Substitutions in an antibody Fv designed against a NIPSNAP protein

The target surface considered here comprised two helices, the neighbouring strands and loops, and the amino terminus of a NIPSNAP protein from Pseudomonadota. It presented a mixture of aliphatic, polar and charged side chains.

Target sequence: MSNSLWIHYARPRPHWYRLSETERREKQARWDQLAKQAIQAGAARIGVYHIRGQHDFQTVELWHFPDAEAAFAHWANLTAAAYNEWFAFSNNIGLPLENSAYEHAGS

Starting Fv: VH: EVKLDETGGGLVQPGRPMKLSCVASGFTYPPPIYNWVRQSPEKGLEWVAQIFQDSYSQETYYSDSVKGRFTISRDDSKSSVYLQMNNLRVEDMGIYYCTGLEGSVYYWGQGTSVTVSS VL: DVVMTQTPLSLPVSLGDQASISCRSSQSPLSDLPNGILRWYLQKPGQSPKVLIYKASNLFSGVPDRFSGSGSGTDFTLKISRVEAEDLGVYFCSQSFDDVWTFGGGTKLEIK

Here is the predicted structure of the unmutated complex.
Amino acid sequence: MSNSLWIHYARPRPHWYRLSETERREKQARWDQLAKQAIQAGAARIGVYHIRGQHDFQTVELWHFPDAEAAFAHWANLTAAAYNEWFAFSNNIGLPLENSAYEHAGS
Amino acid sequence: EVKLDETGGGLVQPGRPMKLSCVASGFTYPPPIYNWVRQSPEKGLEWVAQIFQDSYSQETYYSDSVKGRFTISRDDSKSSVYLQMNNLRVEDMGIYYCTGLEGSVYYWGQGTSVTVSS
Amino acid sequence: DVVMTQTPLSLPVSLGDQASISCRSSQSPLSDLPNGILRWYLQKPGQSPKVLIYKASNLFSGVPDRFSGSGSGTDFTLKISRVEAEDLGVYFCSQSFDDVWTFGGGTKLEIK
């Protein structure tokens, strides 16, 4: 039912910069195809941003997925396509902040 | 309610151009993916073109039968998608549908008829 | 090139019969989400196609539960447990593979 938020922080690993521009484009094209497949299955990529105010990562992507399973599947697809070899990353999955049974019962 | 309304069809001579328009309404976000799909008695449903656009990238794709002759475009400020069809052939004749992705489903318009005849 | 093959091309039934329509893809999708892009449509005479099922097995809102979808990989099935007059028309399966959207040839559900 509800959209799950996916927050994807990333930084290229040092050896990424040793690839030729052609090699980097080829790898990025593979990951771009996986992104489009996720969107065709109901995901939405809200935006991609450079990060300021912290040191660990260079970029953040914000996505909505139909559910957490879809977000994990996209994550698994990136890993199977060697994304983690070239990028250090961290992911968070956010769930909708909805009224719970405790909130309705407690007032 | 989600709706897609195609316009611009009609009669056109072979070799001439025609432009189709589609206005989308009721979508929560601009669809990341619009397609044009055509239907004829001889070929059934046939995908024609796709435009993908989100906050990061924009890409277009075409079936081999129309590549180089047709151009898909979109204007999200007008909630619209277009199909410019150049050098039309008799085999391009049919009903053209606009489709837009919302969630995991594509919504379809009612179609606009394209007749290619001398 | 992906080809979607539907069988049968014509399915004559009596009202109340069970109906079964098969859709087979010539290639397995490369992604982990092949079921997420398989959809079934019904086109009634004079109308545009309307979605019945998405993600191979999920009923779209307002679709009666006499419809069901199943399958994975390359083989998919649409079933109607008890055919009603409003179910008559042409059924299409479709699947998106990367940048290509492919349709089956259709199955005409009609009264015998």
């Amino acid at each position: 039912m509800s959209n799950s938020l996916w927050i994807h922080y990333a930084r290229p690993r040092p050896h990424w910069y040793r690839l030729s521009e052609t090699e980097r484009r080829e790898k990025q094209a593979r990951w771009d195809q996986l992104a489009k497949q996720a969107i065709q299955a109901g995901a939405a990529r809200i935006g991609v941003y450079h990060i300021r105010g912290q040191h660990d990562f260079q970029t953040v992507e914000l996505w909505h997925f139909p559910d957490a399973e879809a977000a994990f599947a996209h994550w698994a697809n990136l890993t199977a396509a060697a994304y983690n070899e070239w990028f250090a990353f961290s992911n968070n999955i956010g769930l909708p902040l909805e009224n719970s049974a405790y909130e309705h019962a407690g007032s | 309610e989600v709706k897609l309304d195609e316009t611009g069809g009609g009669l056109v001579q072979p070799g001439r151009p025609m432009k189709l328009s589609c206005v989308a309404s009721g979508f929560t976000y601009p669809p990341p993916i619009y397609n044009w799909v055509r239907q004829s008695p001889e070929k059934g449903l046939e995908w024609v073109a796709q435009i993908f656009q989100d906050s990061y990238s924009q890409e277009t794709y075409y079936s081999d039968s129309v590549k180089g002759r047709f151009t898909i475009s979109r204007d999200d400020s007008k909630s619209s998608v277009y199909l410019q069809m150049n050098n039309l052939r008799v085999e391009d004749m049919g009903i053209y549908y606009c489709t837009g992705l919302e969630g995991s489903v594509y919504y379809w318009g009612q179609g606009t008829s394209v007749t290619v005849s001398s | 090139d992906v080809v979607m093959t539907q069988t049968p091309l014509s399915l004559p039934v009596s009202l109340g019969d069970q109906a079964s329509i098969s859709c087979r893809s010539s290639q397995s999708p490369l992604s982990d989400l092949p079921n997420g892009i398989l959809r079934w449509y019904l086109q009634k005479p004079g109308q545009s196609p309307k979605v019945l099922i998405y993600k191979a097995s999920n009923l779209f809102s307002g679709v009666p539960d006499r419809f069901s979808g199943s399958g994975s990989g390359t083989d998919f099935t649409l079933k109607i447990s008890r055919v009603e007059a409003e179910d008559l028309g042409v059924y299409f399966c479709s699947q998106s593979f990367d940048d290509v959207w492919t349709f089956g040839g259709g199955t005409k559900l009609e009264i015998k």

Residues were numbered sequentially along each chain, rather than by an antibody convention, and binder residues are marked VH or VL. All structures and binding outcomes came from prediction, and none was measured. Each mutant was made from and compared with the best design up to that point, termed the reference. The first reference was the starting Fv, which could not be placed reliably on the target.

(1) With VH Phe52Glu, in CDR-H2, the Fv was predicted to bind the target more loosely. An aromatic ring gave way to a carboxylate, but neither design had a dependable binding mode, so contacts could not explain the decline. The starting Fv remained the reference.

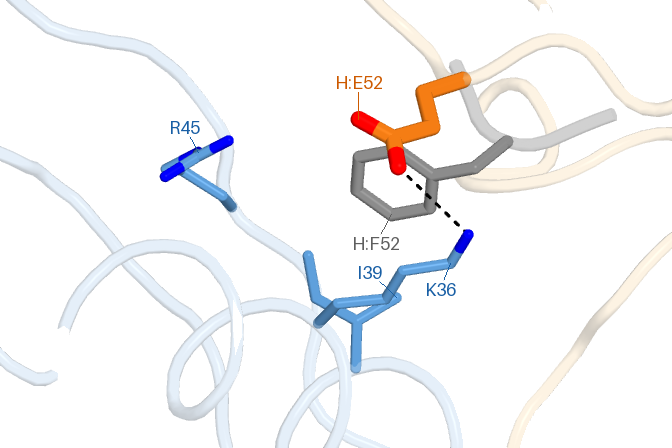
VH Phe52Glu is shown with the old side chain in gray, the new one in orange, and target Lys36, Ile39 and Arg45 in blue. Here and below, any dashes link polar atoms that lie close in one sampled model; the text follows the consensus of the predictions, so the two can differ.

(2) For VH Ser55Asp, also in CDR-H2, computed binding worsened. The position of the Fv was again uncertain. Both mutants so far had added negative charge to this loop, though no contact could be blamed, and Ser55 was kept.

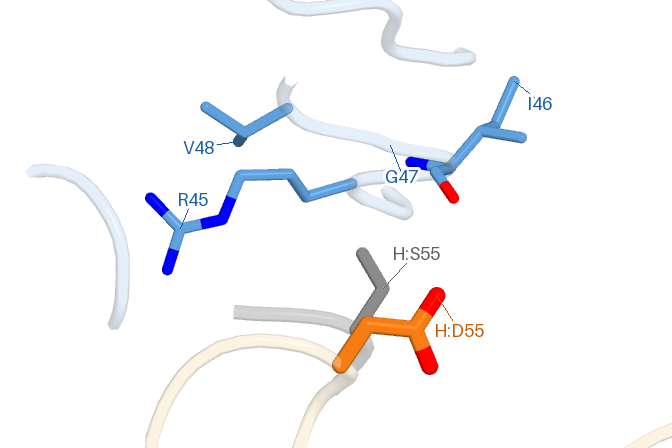
VH Ser55Asp is shown beside target Arg45, Ile46, Gly47 and Val48.

(3) Carrying VH Ser55Ile/VH Gly103Leu/VL Leu33Tyr, the Fv was expected to be a far stronger binder than the reference. A well-defined complex now emerged. VH Ile55 lay against target Arg45 on a strand, and VH Leu103 in CDR-H3 met target Asn3. VL Tyr33 in CDR-L1 rested on target Gln37, Ala38 and His74 and hydrogen-bonded to His74 and Asn77, thereby spanning both helices. The larger aliphatic side chains plausibly buried more surface, while tyrosine offered a ring and a hydroxyl that leucine lacked. The gain could not be assigned to any one substitution, and all three passed into the new reference.

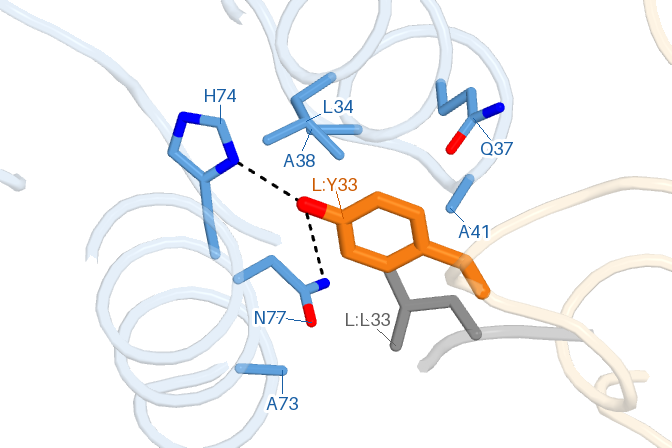
VL Leu33Tyr is shown among target residues including Gln37, Ala38, His74 and Asn77.

(4) Under VH Phe52His, predicted affinity fell sharply. The phenyl ring had lain against target Lys36 and Ile39, whereas the mutant had no reliable placement. The smaller, more polar imidazole was presumably a poor partner for isoleucine and the aliphatic stem of lysine. Phe52 was retained.

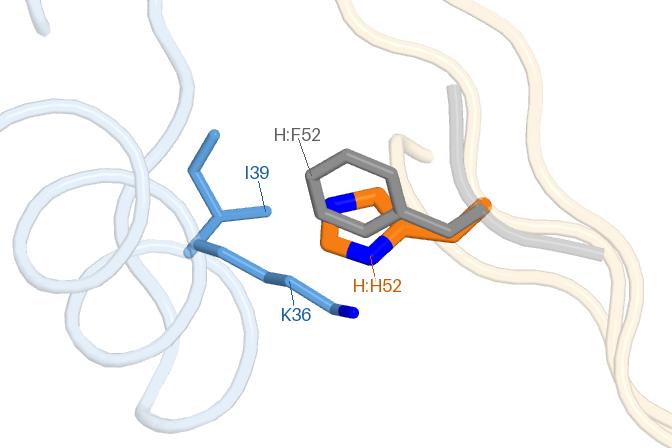
VH Phe52His is shown with target Lys36 and Ile39.

(5) The VH Pro32Ile/Tyr56Phe/Leu101Gly mutant was modelled as binding far worse. In the reference, VH Pro32 had contacted target Ile39, VH Tyr56 target Arg45 and Val48, and VH Leu101 target Gln40. With the proline ring, the tyrosine hydroxyl and the leucine side chain all gone, the complex was no longer well defined. Their separate contributions were unresolved, and the mutant was discarded.

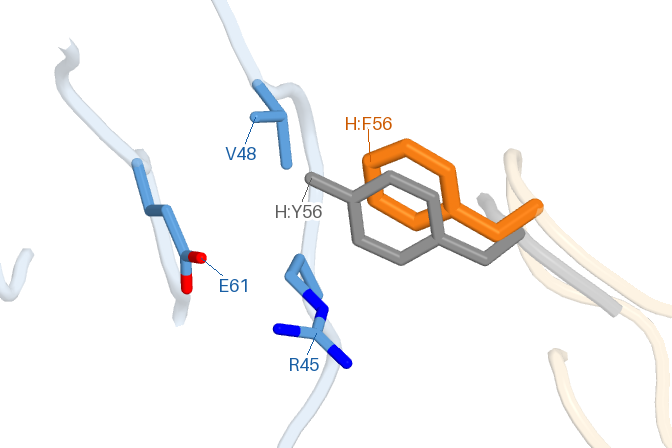
VH Tyr56Phe, overlaid on the earlier design's pose, is shown with target Arg45, Val48 and Glu61.

(6) With VL Ser31Ala, in CDR-L1, the Fv was predicted to bind much like the reference. Serine had only grazed target Gln37, and alanine made no consistent contact, suggesting that the hydroxyl contributed little. The reference was unchanged.

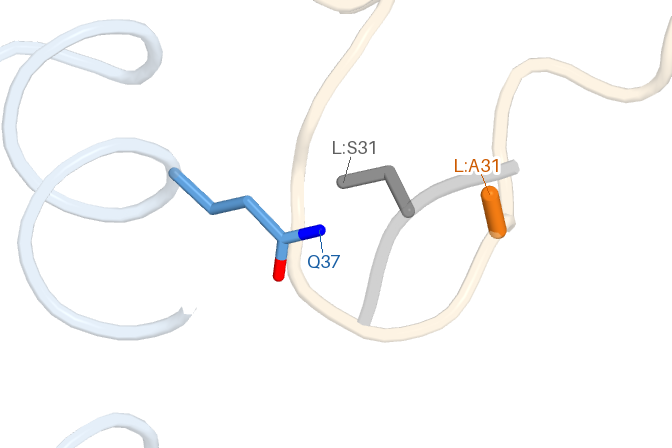
VL Ser31Ala is shown near target Gln37.

(7) For VH Pro32Phe, in CDR-H1, computed binding worsened greatly. Proline had sat against target Ile39, and with phenylalanine the Fv could not be positioned with confidence. The bulky ring may not have fitted, or the loop may have needed the rigidity of proline. Either reading was compatible with mutant 5, and Pro32 stayed.

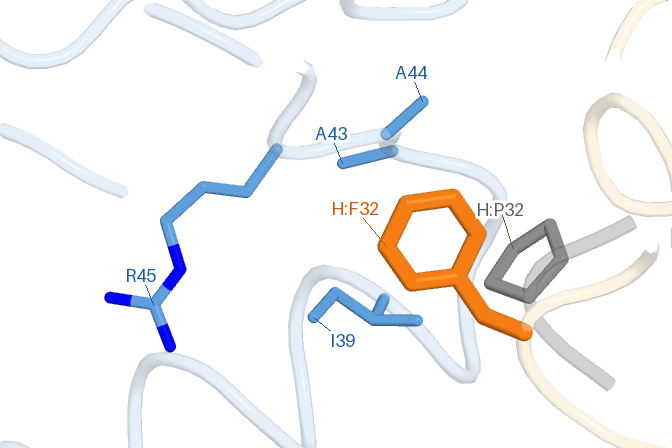
VH Pro32Phe is shown with target Ile39, Ala43, Ala44 and Arg45.

(8) Carrying VH Tyr29Arg/Phe52Tyr/Leu103Arg, the Fv was expected to bind about as well as the reference. VH Tyr29 had packed against target Ala44, Ile46 and His64, whereas arginine only brushed Ala43 and Ala44. VH Tyr52 preserved the ring contacts with target Lys36 and Ile39, and VH Arg103 replaced packing against target Asn3 with a hydrogen bond. Elsewhere, VH Leu101 reached target Ile39 and VL Asp98 hydrogen-bonded to target Gln37 and, through backbone, to Lys36, while VH Tyr61 lost its hold on that lysine. Gains and losses may have cancelled. None of the substitutions was carried forward.

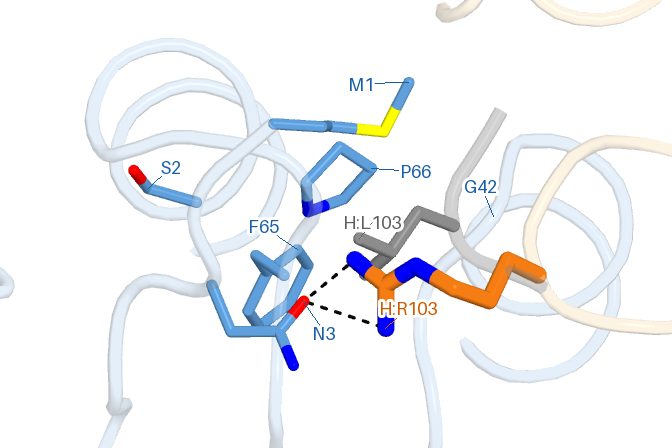
VH Leu103Arg is shown among target residues including Met1, Asn3 and Pro66.

(9) Under VL Asp32Lys, in CDR-L1, predicted affinity dropped steeply. The aspartate had formed a salt bridge with target Arg30, touched Leu34 and made a backbone hydrogen bond to Gln37. The mutant had no dependable binding mode, possibly because charge reversal turned attraction to the arginine into repulsion. Asp32 was kept.

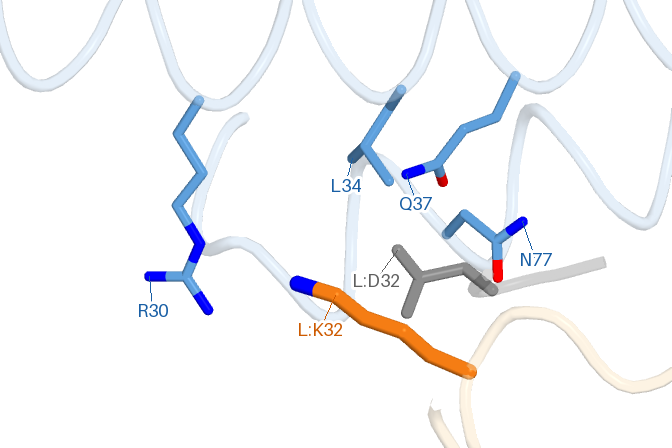
VL Asp32Lys is shown with target Arg30, Leu34, Gln37 and Asn77.

(10) The VL Asp99Gln mutant was modelled as binding better. This CDR-L3 position only skimmed target Lys36 and Gln40, whether acidic or neutral, and VH Tyr61 ceased to pack against Lys36. The contacts therefore did not explain the improvement. The mutant became the reference.

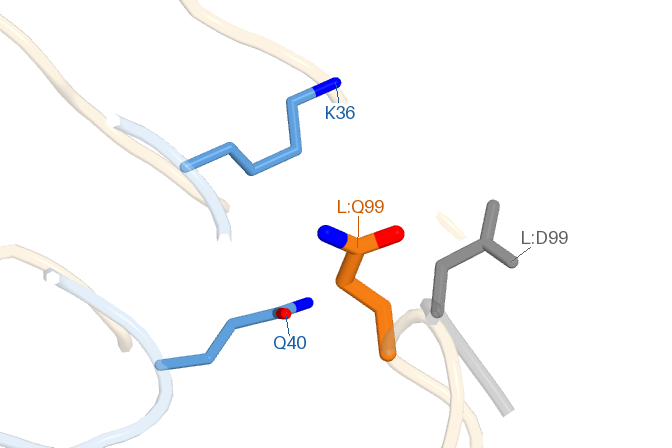
VL Asp99Gln is shown near target Lys36 and Gln40.

(11) With the reversion VL Tyr33Leu, the Fv was predicted to bind about as tightly as the reference. Tyrosine had lain against target Gln37, Ala38, Ala73, His74 and Asn77, hydrogen-bonding to His74 and the Leu34 backbone, whereas leucine scarcely reached Gln37. New packing of VL Pro34 against target Ala41 may have compensated in part, but the contacts did not fully account for the tolerance. Tyr33 was retained, although it appeared dispensable in this background.

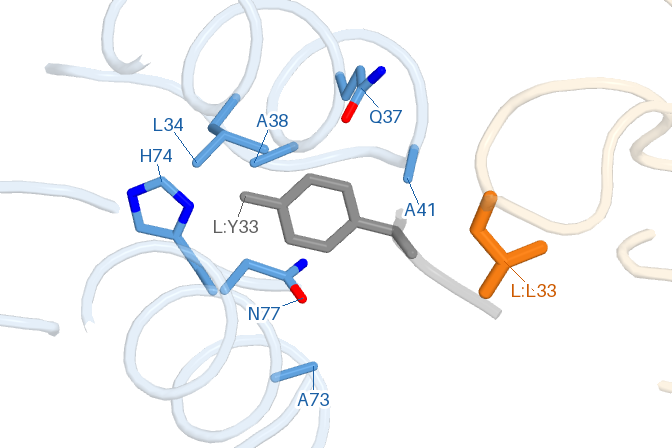
VL Tyr33Leu is shown among target residues including Leu34, Gln37, Ala41 and His74.

(12) For VL Gly36Tyr, in CDR-L1, computed binding improved. Glycine had made no persistent contact, whereas tyrosine covered target Ala41, Pro66, Asp67 and Ala70 and hydrogen-bonded to Asp67. The small nonpolar side chains there probably left room for a ring, with the carboxylate available as a polar partner. Nearby, VL Asp32 gained a hydrogen bond to target Asn77. VL Tyr33 exchanged its earlier interactions with target Leu34 and His74 for packing against Ala70 and a hydrogen bond to the His74 backbone. This mutant became the reference.

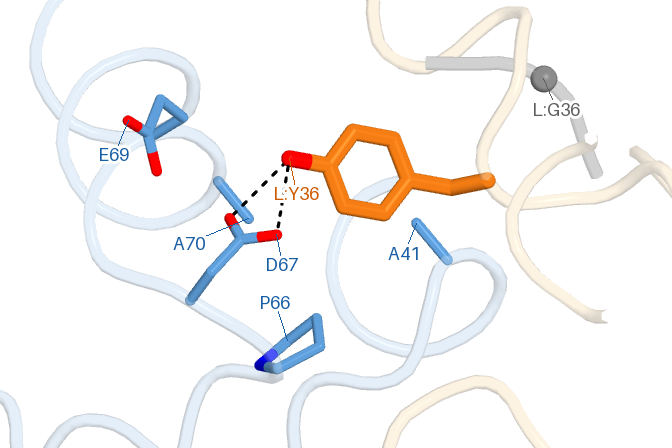
VL Gly36Tyr is shown with target Ala41, Pro66, Asp67, Glu69 and Ala70.

(13) Carrying VL Tyr33Lys, the Fv was expected to be a weaker binder than the reference. Tyrosine had covered target Gln37, Ala38, Ala41, Ala70 and Ala73 and bonded to the His74 backbone, while lysine made only glancing contact with Glu69. VL Asp32 also lost its interactions with target Asn77, and VH Ile33 its packing against target Ile39. A charged side chain seemed ill suited to this alanine-rich patch, and the substitution was dropped.

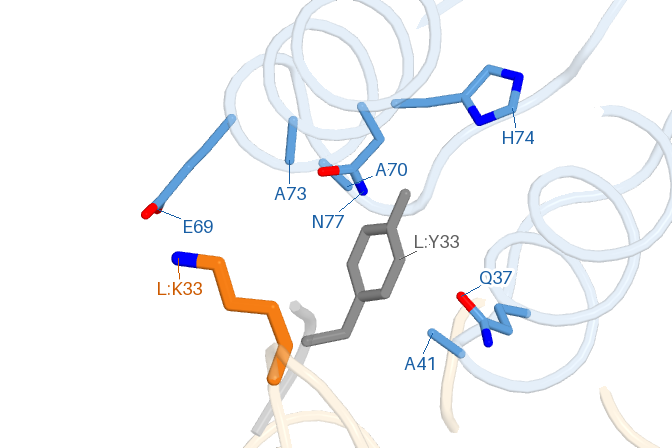
VL Tyr33Lys is shown among target residues including Gln37, Glu69, Ala70 and Ala73.

(14) Under VL Tyr33Arg, predicted affinity went down. Of the tyrosine's partners, arginine kept only target Ala73. VH Asp54 gained packing against target Arg45, but VL Asp32 no longer packed against target Asn77. Because leucine had shed contacts without penalty, albeit in an earlier background, positive charge was a likelier cause of the lysine and arginine results than loss of the ring alone. The reference stood.

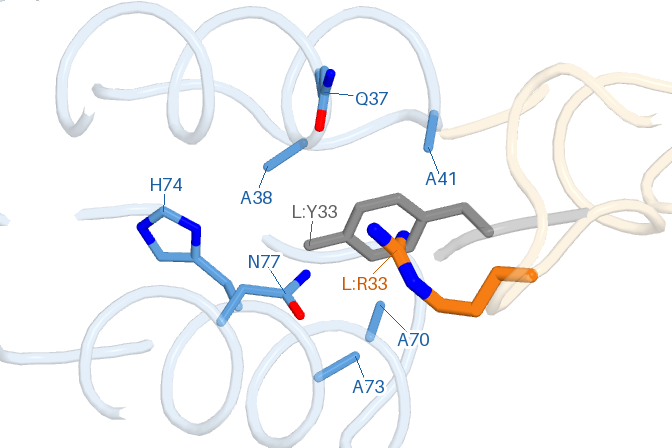
VL Tyr33Arg is shown among target residues including Ala38, Ala41, Ala73 and Asn77.

(15) The VH Ile55Met mutant was modelled as binding about equally well. Isoleucine had lain along target Arg45, Gly47 and Val48, and methionine still met Arg45 and Gly47. This strand apparently accepted either a branched or an unbranched hydrophobic side chain. Ile55 was kept.

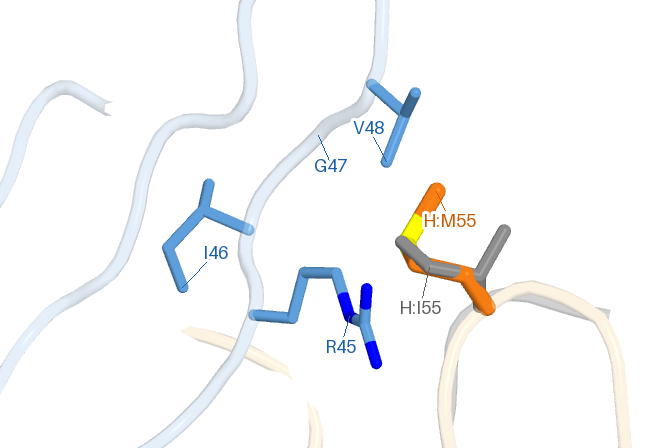
VH Ile55Met is shown beside target Arg45, Ile46, Gly47 and Val48.

The best design overall was mutant 12, which carried VH Ser55Ile/Gly103Leu and VL Leu33Tyr/Gly36Tyr/Asp99Gln. It had a confidently modelled interface and was predicted to bind far better than the starting Fv.

Final Fv: VH: EVKLDETGGGLVQPGRPMKLSCVASGFTYPPPIYNWVRQSPEKGLEWVAQIFQDIYSQETYYSDSVKGRFTISRDDSKSSVYLQMNNLRVEDMGIYYCTGLELSVYYWGQGTSVTVSS VL: DVVMTQTPLSLPVSLGDQASISCRSSQSPLSDYPNYILRWYLQKPGQSPKVLIYKASNLFSGVPDRFSGSGSGTDFTLKISRVEAEDLGVYFCSQSFDQVWTFGGGTKLEIK

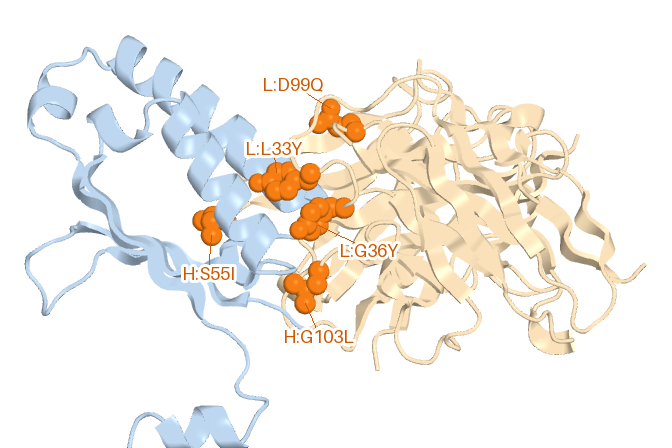
The final complex is shown with the target in pale blue, the Fv in pale orange, and side chains that differ from the start as orange spheres.

Taken together, the predictions favored nonpolar cover of target Ile39 by proline at VH 32 and phenylalanine at VH 52, where tyrosine was also tolerated alongside other substitutions. Isoleucine or methionine at VH 55 suited the strand around target Arg45, and VH Leu103 lay against target Met1, Asn3 and Pro66, although its contribution was never isolated. On the alanine-rich helical surface, the predictions favored tyrosine at VL 36 and an uncharged, largely hydrophobic residue at VL 33. They also preferred aspartate to lysine at VL 32 and, for unclear reasons, glutamine to aspartate at VL 99. Modelled salt bridges, not probed by substitution, joined VH Asp54, VH Glu59 and VL Lys55 to target Arg45, Lys36 and Asp67, respectively. The choices predicted to weaken binding were phenylalanine at VH 32, histidine or glutamate at VH 52, aspartate at VH 55, and positive charge at VL 32 or VL 33.